User: How does a binder grip a surface where greasy helical side chains lie among charged residues and loops with exposed backbone? My target is an HTH LytTR-type domain-containing protein from Bacteroidales, and the binder is a helical minibinder of 89 residues.

Target: MCQNKSIMATGFLYLNTRNELIRLDCSKIVYMEGDGNYTNIVLVNKQKVAVCMNLSNMQQFISESLRERASIFARIGKRFIVNLNFIYKVQPLLQSLVVTDGVHFTFQLGISKEALKQLKDILVGRVPDRTQINVG

Starting binder: MTPQEKLRKALENPEFRRLLEEYMDEHGILLGQLLNAKSKEEFRRKLRELIKAARKYAKKFAKYPGGDVYEQFVKQWIEIFEAAEKKQQ

The two are predicted to dock like this:
């Protein structure tokens, strides 16, 4: 079955700042966290890349830059954009989203109970209110 | 050699890295599309596509020394998706 050109190609996010061009392999991005006018991008090797772009603008940039591949990322709550492939535990009562690759990293992200309940409901097949979950 | 050390060596294999990239791309796109589904019928369709893809990648990961970590990770997703599929009936 041939489905590979739209799905199989590795994707890169190109971030052109005043001082540098940053090329990020989307498969290596774990999550992004908003911090005022900055977004901190956390990679599988635990390095952070700070970009002077707020999280809403980053979300728009991802959607425009990656097209179909943008759906790998979802804004969950107000502060995070998360690579969905790394989701391991969704814990609304603990206000915790755990992301891991099972090998190199495990991160615990503090996310509101409401946003995590919406994420969990979608994943178990319910038709949820999606005000806190925005794919791509 | 520990399982984690075997996996680190497997990641030196460009074929395994390519497989992992393919999985991350295909599974990630389908999962995002599932989360963005606008109707129950769209959700069911994407769920079936996702289960099929996940099963494919679990088999492929199993062929590589040290690939069992990703095989088990994918199988956990399959369990979630299959439970969700039964609820759509």

Reply: It has to cover the nonpolar patches while leaving polar groups a partner or access to water. Every structure and binding verdict here comes from a computed model of the interface, with nothing measured. Each variant is built on, and compared with, the best design so far, called the incumbent.

User: Binder H27 hydrogen-bonds to target N85, and N36 rests against target V135. Do H27K and N36W together weaken or strengthen binding?

Reply: They weaken it greatly, the prediction says, so the starting design stays. The variant has no reliable bound arrangement, so contacts cannot explain the loss or assign it to either substitution.

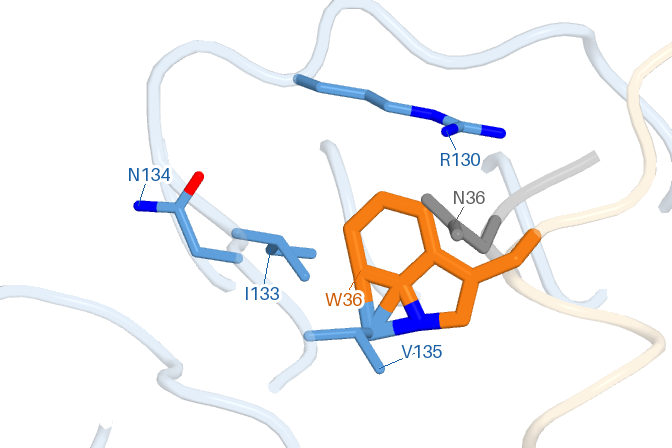
N36W near target R130, I133 and V135, with the old side chain gray, the new one orange and target residues blue. These views use one predicted model apiece and draw its polar contacts as dashes; only those that persist from model to model count as bonds in the text.

User: Binder D25 lies against target R69 in a salt bridge, while Y70 grazes target D101. Is the D25M, Y70R variant worth synthesizing for tighter binding?

Reply: Yes, likely worth it: predicted binding is far better, and this becomes the incumbent. M25 still lies against target R69, and R70 only grazes D101. Binder Q4 and K87 gain hydrogen bonds to the target backbone and L11 meets target V103, while helix 2 loses hydrogen bonds to target N85 and S71. Methionine may suit arginine's hydrocarbon stem, but neither substitution can take sole credit.

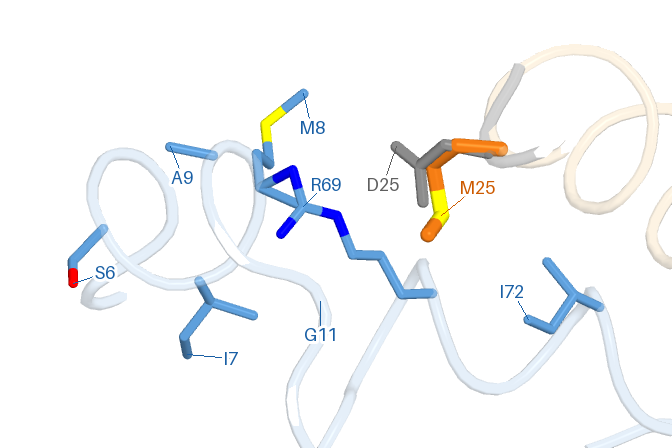
D25M with target M8, G11, R69 and I72.

User: Binder R8 leans on target V103, and L31 on target L84. Is R8Q with L31A an upgrade?

Reply: No, a large predicted downgrade. Q8 makes no lasting contact, and binder Q4 and L11 lose their hydrogen bond and packing with target V103. A31 still reaches target L84 but presumably covers less of it. Either change could be responsible.

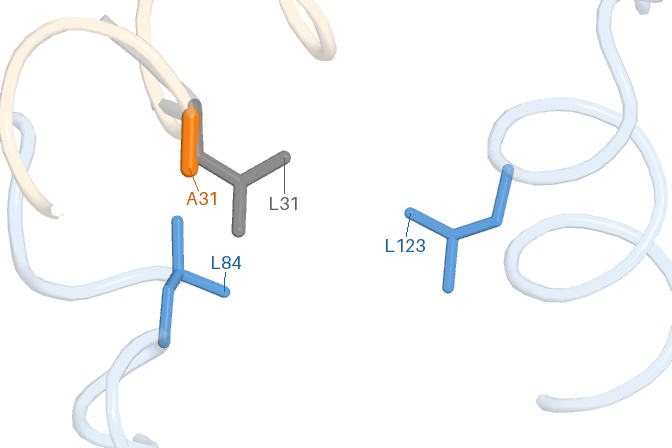
L31A beside target L84 and L123.

User: Binder L11 sits against target V103, and R70 skims target D101. Will L11E with R70K let the binder engage more strongly?

Reply: No, about as strongly in the model, so the incumbent stays. E11 just brushes target H104, and K70 remains marginal at D101. New contacts, including binder L7 with target H104 and M25 with target I72, may offset those lost.

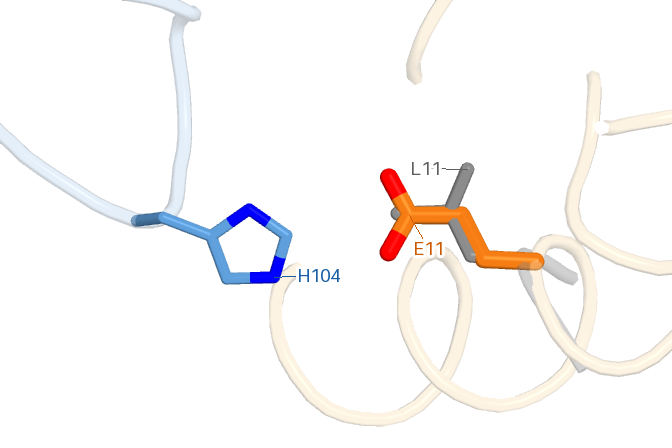
L11E near target H104, with the old binder laid onto the new pose.

User: Binder K87, on helix 4, hydrogen-bonds to the backbone of target V124. Suppose K87M were introduced. What would happen to binding?

Reply: It would be expected to weaken. M87 touches V124 but cannot donate a side-chain hydrogen bond, and binder R8, L11 and W77 lose contacts too. Methionine is roughly as long as lysine, which suggests that the charged tip matters.

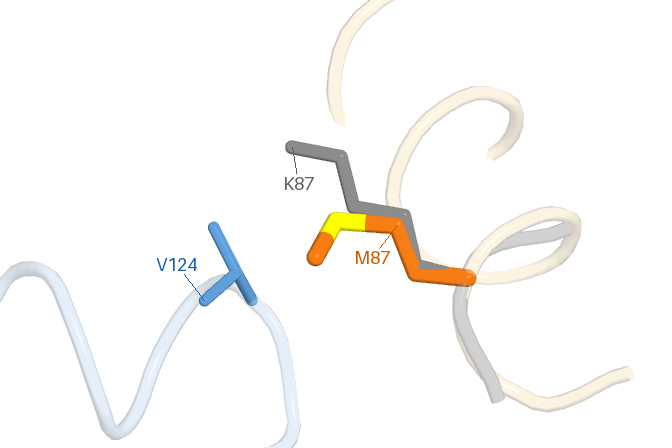
K87M beside target V124, with the old binder superimposed on the new pose.

User: Binder L11 contacts target V103, while A37, in a loop, has no regular partner. Do L11H and A37G weaken or strengthen binding?

Reply: They weaken predicted binding sharply. H11 finds no stable contact, and G37 scarcely reaches target R130. The variant containing L11E holds level, so losing leucine is an incomplete explanation. Histidine may fit poorly or glycine may loosen the loop, but the two are not separated here.

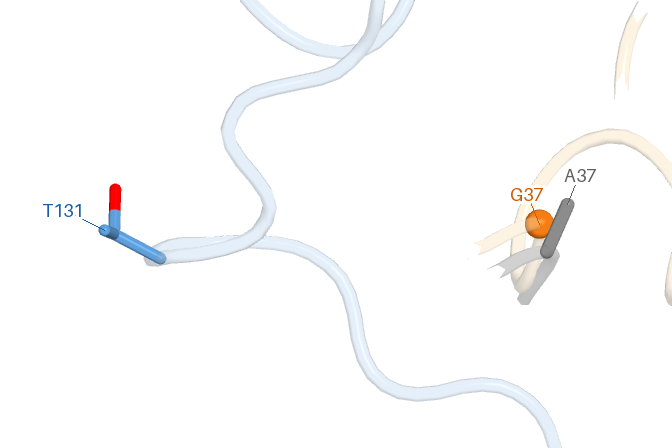
A37G near target T131.

User: Binder W77 lies against target I87 and L123, whereas I51, on helix 3, has no persistent target contact. Is I51R with W77F an upgrade?

Reply: No, a downgrade in the model. Neither new residue holds on to the target, and binder L35 loses target L119 and L123, although other contacts form. Phenylalanine may be too small to span the gap, or arginine may disturb the binder's own helical packing.

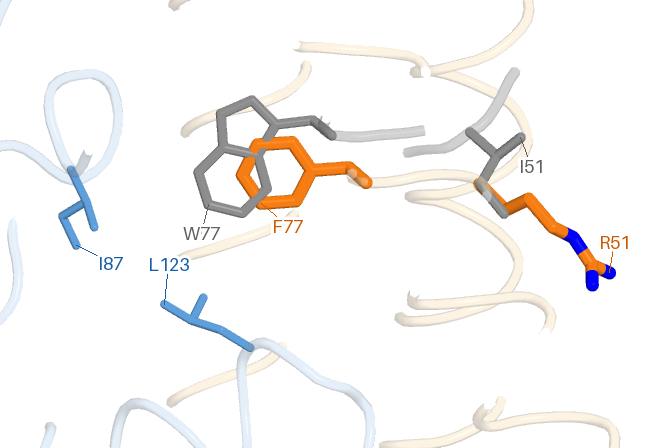
W77F and I51R, with target I87 and L123.

User: Binder N36 touches target V135, and K9, on helix 1, has no settled partner. Will K9E with N36E make the binder engage more strongly?

Reply: No, less strongly, by prediction. Neither glutamate keeps a target contact. Losing V135 is a plausible cause, since a carboxylate is a poor neighbor for valine, though the added negative charge overall could also contribute.

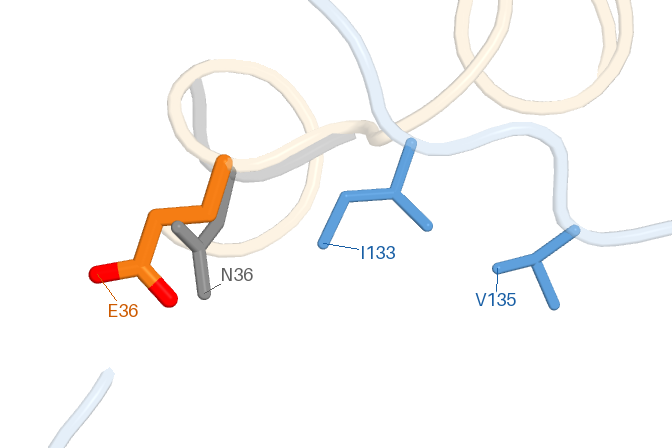
N36E with target I133 and V135.

User: Suppose K87A were introduced, trimming the binder lysine that bonds to target V124's backbone. What would happen?

Reply: Binding would probably weaken, according to the model. A87 no longer holds the target, and the surrounding contacts shift as they do with K87M. Both results suggest that a nonpolar residue cannot replace this lysine.

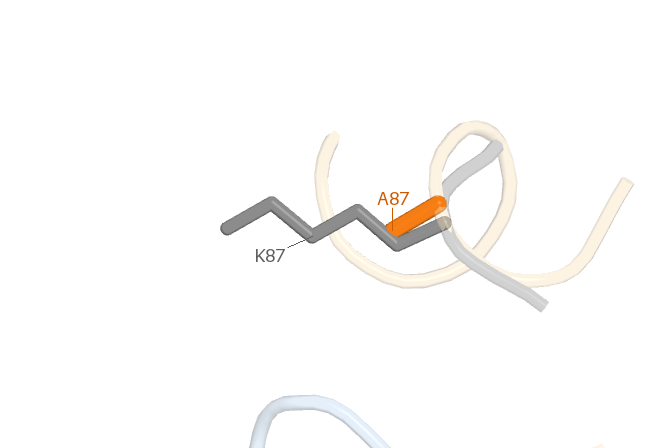
K87A with the old binder laid onto the new pose and no target residue close enough to draw.

User: Binder E21, on helix 2, sits near another negative charge, target D25. Does E21M weaken or strengthen binding?

Reply: It weakens modeled binding, despite removing that apparent repulsion. M21 only skims target D25 and S27, while binder R8 and L11 lose target V103 and W77 loses target L123. A shift in the binder's seating may outweigh any local relief.

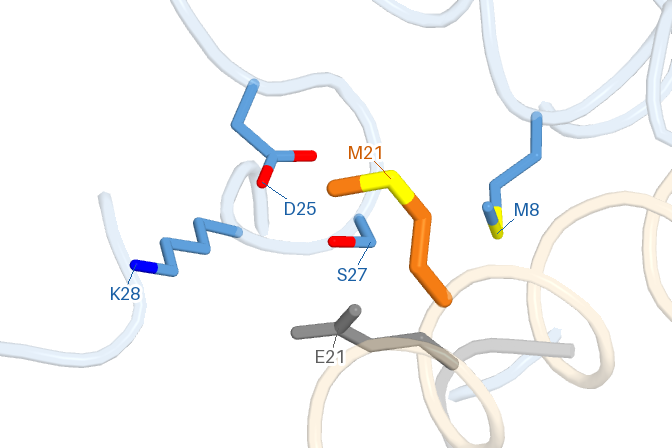
E21M among target M8, D25, S27 and K28.

User: Binder G28 lightly touches target S71, I72, L84 and N85. Is G28Y worth synthesizing if I want tighter binding?

Reply: No, it is predicted to bind far worse, and the model settles on no trustworthy complex. A reasonable inference is that helix 2 passes too close to the target here to accommodate a ring.

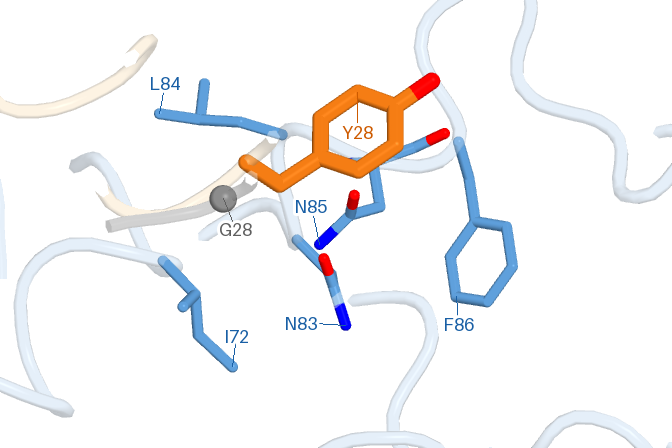
G28Y laid onto the earlier design's pose, near target I72, L84, N85 and F86.

User: Binder K87 still has its hydrogen bond to target V124's backbone. Is K87R an upgrade?

Reply: Yes, a predicted upgrade, and it joins D25M and Y70R in the incumbent. R87 keeps that bond and adds contact with target G125. Its longer reach and broad guanidinium group probably fit this stretch of backbone well enough to outweigh the nearby positive charge of target R126.

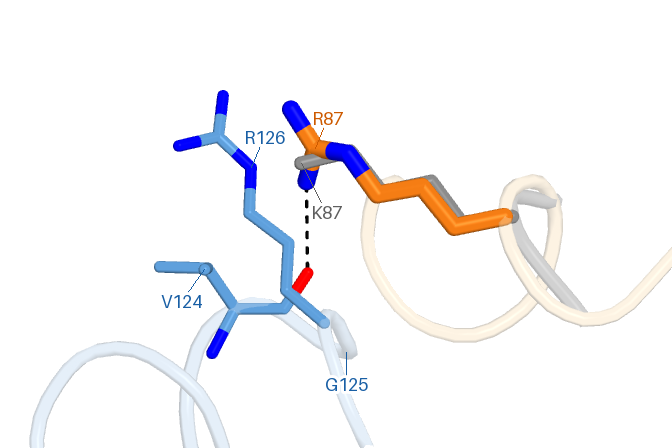
K87R beside target V124, G125 and R126.

User: Binder I29, on helix 2, nestles against target E68 and R69. Will I29Y let it engage more strongly?

Reply: No, much less strongly in the prediction. Y29 keeps E68 and gains a backbone hydrogen bond to target S71, but loses R69. The long, flat ring probably fits this spot less well than compact, branched isoleucine.

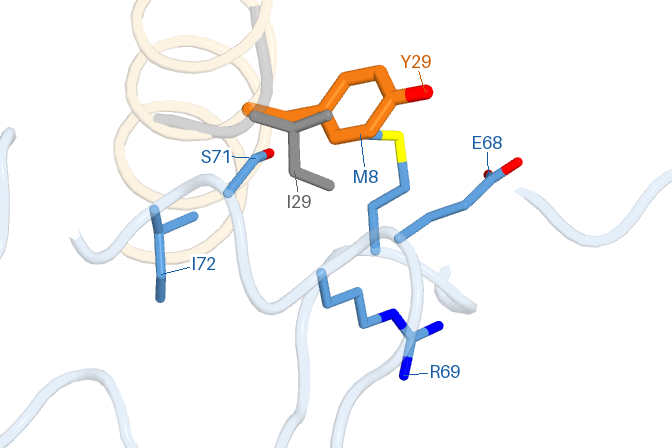
I29Y with target E68, R69, S71 and I72.

User: Binder R87 bonds to target V124's backbone and lies against G125, close to R126. Suppose R87T were introduced. What would follow?

Reply: Predicted binding would fall steeply. T87 still hydrogen-bonds to V124 but loses G125, and binder Q4 loses its bond to target V103. The V124 bond alone therefore seems insufficient. Taken with the methionine and alanine results, this points to a long, positively charged side chain.

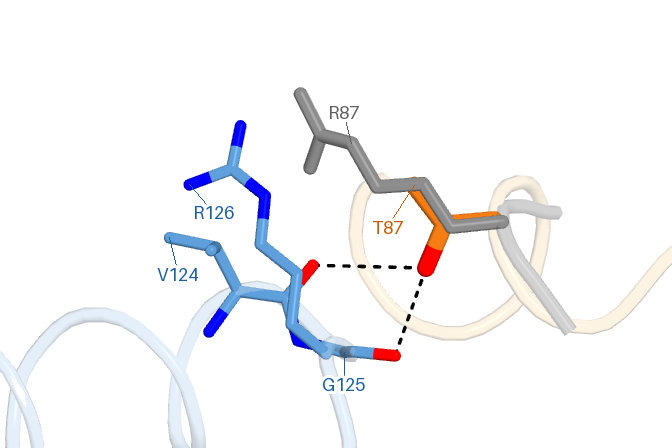
R87T beside target V124, G125 and R126.

User: Binder M25 rests on target T10 and R69. Does M25E weaken or strengthen binding?

Reply: Neither; predicted binding is steady, and methionine stays. E25 forms a salt bridge with R69, and binder I29 picks up target I72. Charge pairing apparently compensates for lost packing. The earlier gain with D25M and Y70R may thus reflect a longer side chain at 25, or the change at 70, more than removal of an acid.

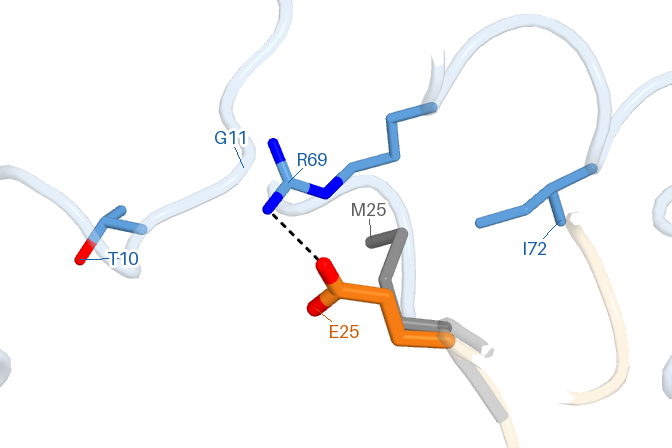
M25E with target T10, G11, R69 and I72.

User: Binder F43, on helix 3, contacts target I122, G125, V127 and I133. Is F43Y worth synthesizing for tighter binding?

Reply: Yes, likely worth it: computed binding improves, and it becomes the incumbent. Y43 gives up I133 but keeps the other contacts and adds hydrogen bonds to the backbone of target I122 and G125. The hydroxyl seems to satisfy polar groups at the edge of a patch that the ring already covers.

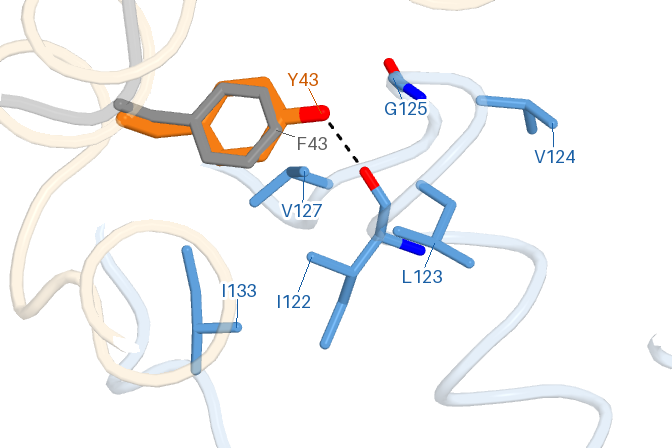
F43Y among target I122, G125, V127 and I133.

User: Which design comes out best overall?

Reply: The one carrying D25M, F43Y, Y70R and K87R. Its predicted binding is far better than the starting design's, and its interface is modeled with confidence.

Best design: MTPQEKLRKALENPEFRRLLEEYMMEHGILLGQLLNAKSKEEYRRKLRELIKAARKYAKKFAKYPGGDVREQFVKQWIEIFEAAEKRQQ

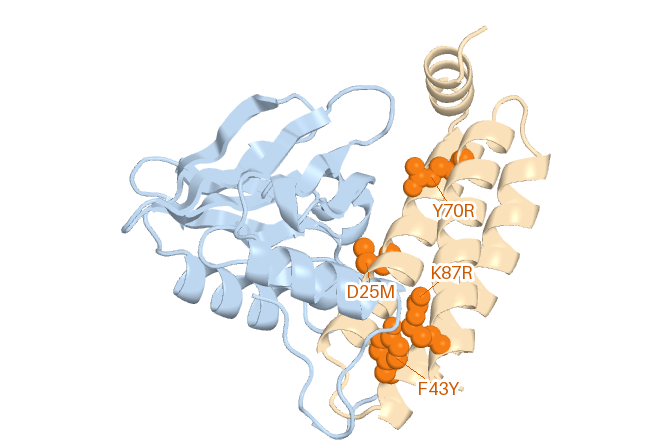
The whole final complex, with the target pale blue, the binder pale orange and side chains that differ from the start as orange spheres.

User: What does this target want from a binder?

Reply: The predictions favor a nonpolar center bordered by hydrogen bonds to the target backbone. Binder M24, L31, L35 and W77 cover target F86, L84, L119, I122 and L123, while Q4, L7 and L11 gather around target V103. Keeping bulk at binder 31 and 77 looks prudent, though that evidence comes from paired substitutions.

The clearest preferences lie along target I122 to G125: tyrosine at binder 43, which both packs and hydrogen-bonds, and a long, positive donor at 87, with arginine ahead of lysine. On helix 2, the models favor glutamate at 21, glycine at 28 and isoleucine at 29, and accept methionine or glutamate at 25. They argue against tyrosine at 28 or 29, short or nonpolar residues at 87, and removing a charge merely because a like charge sits nearby.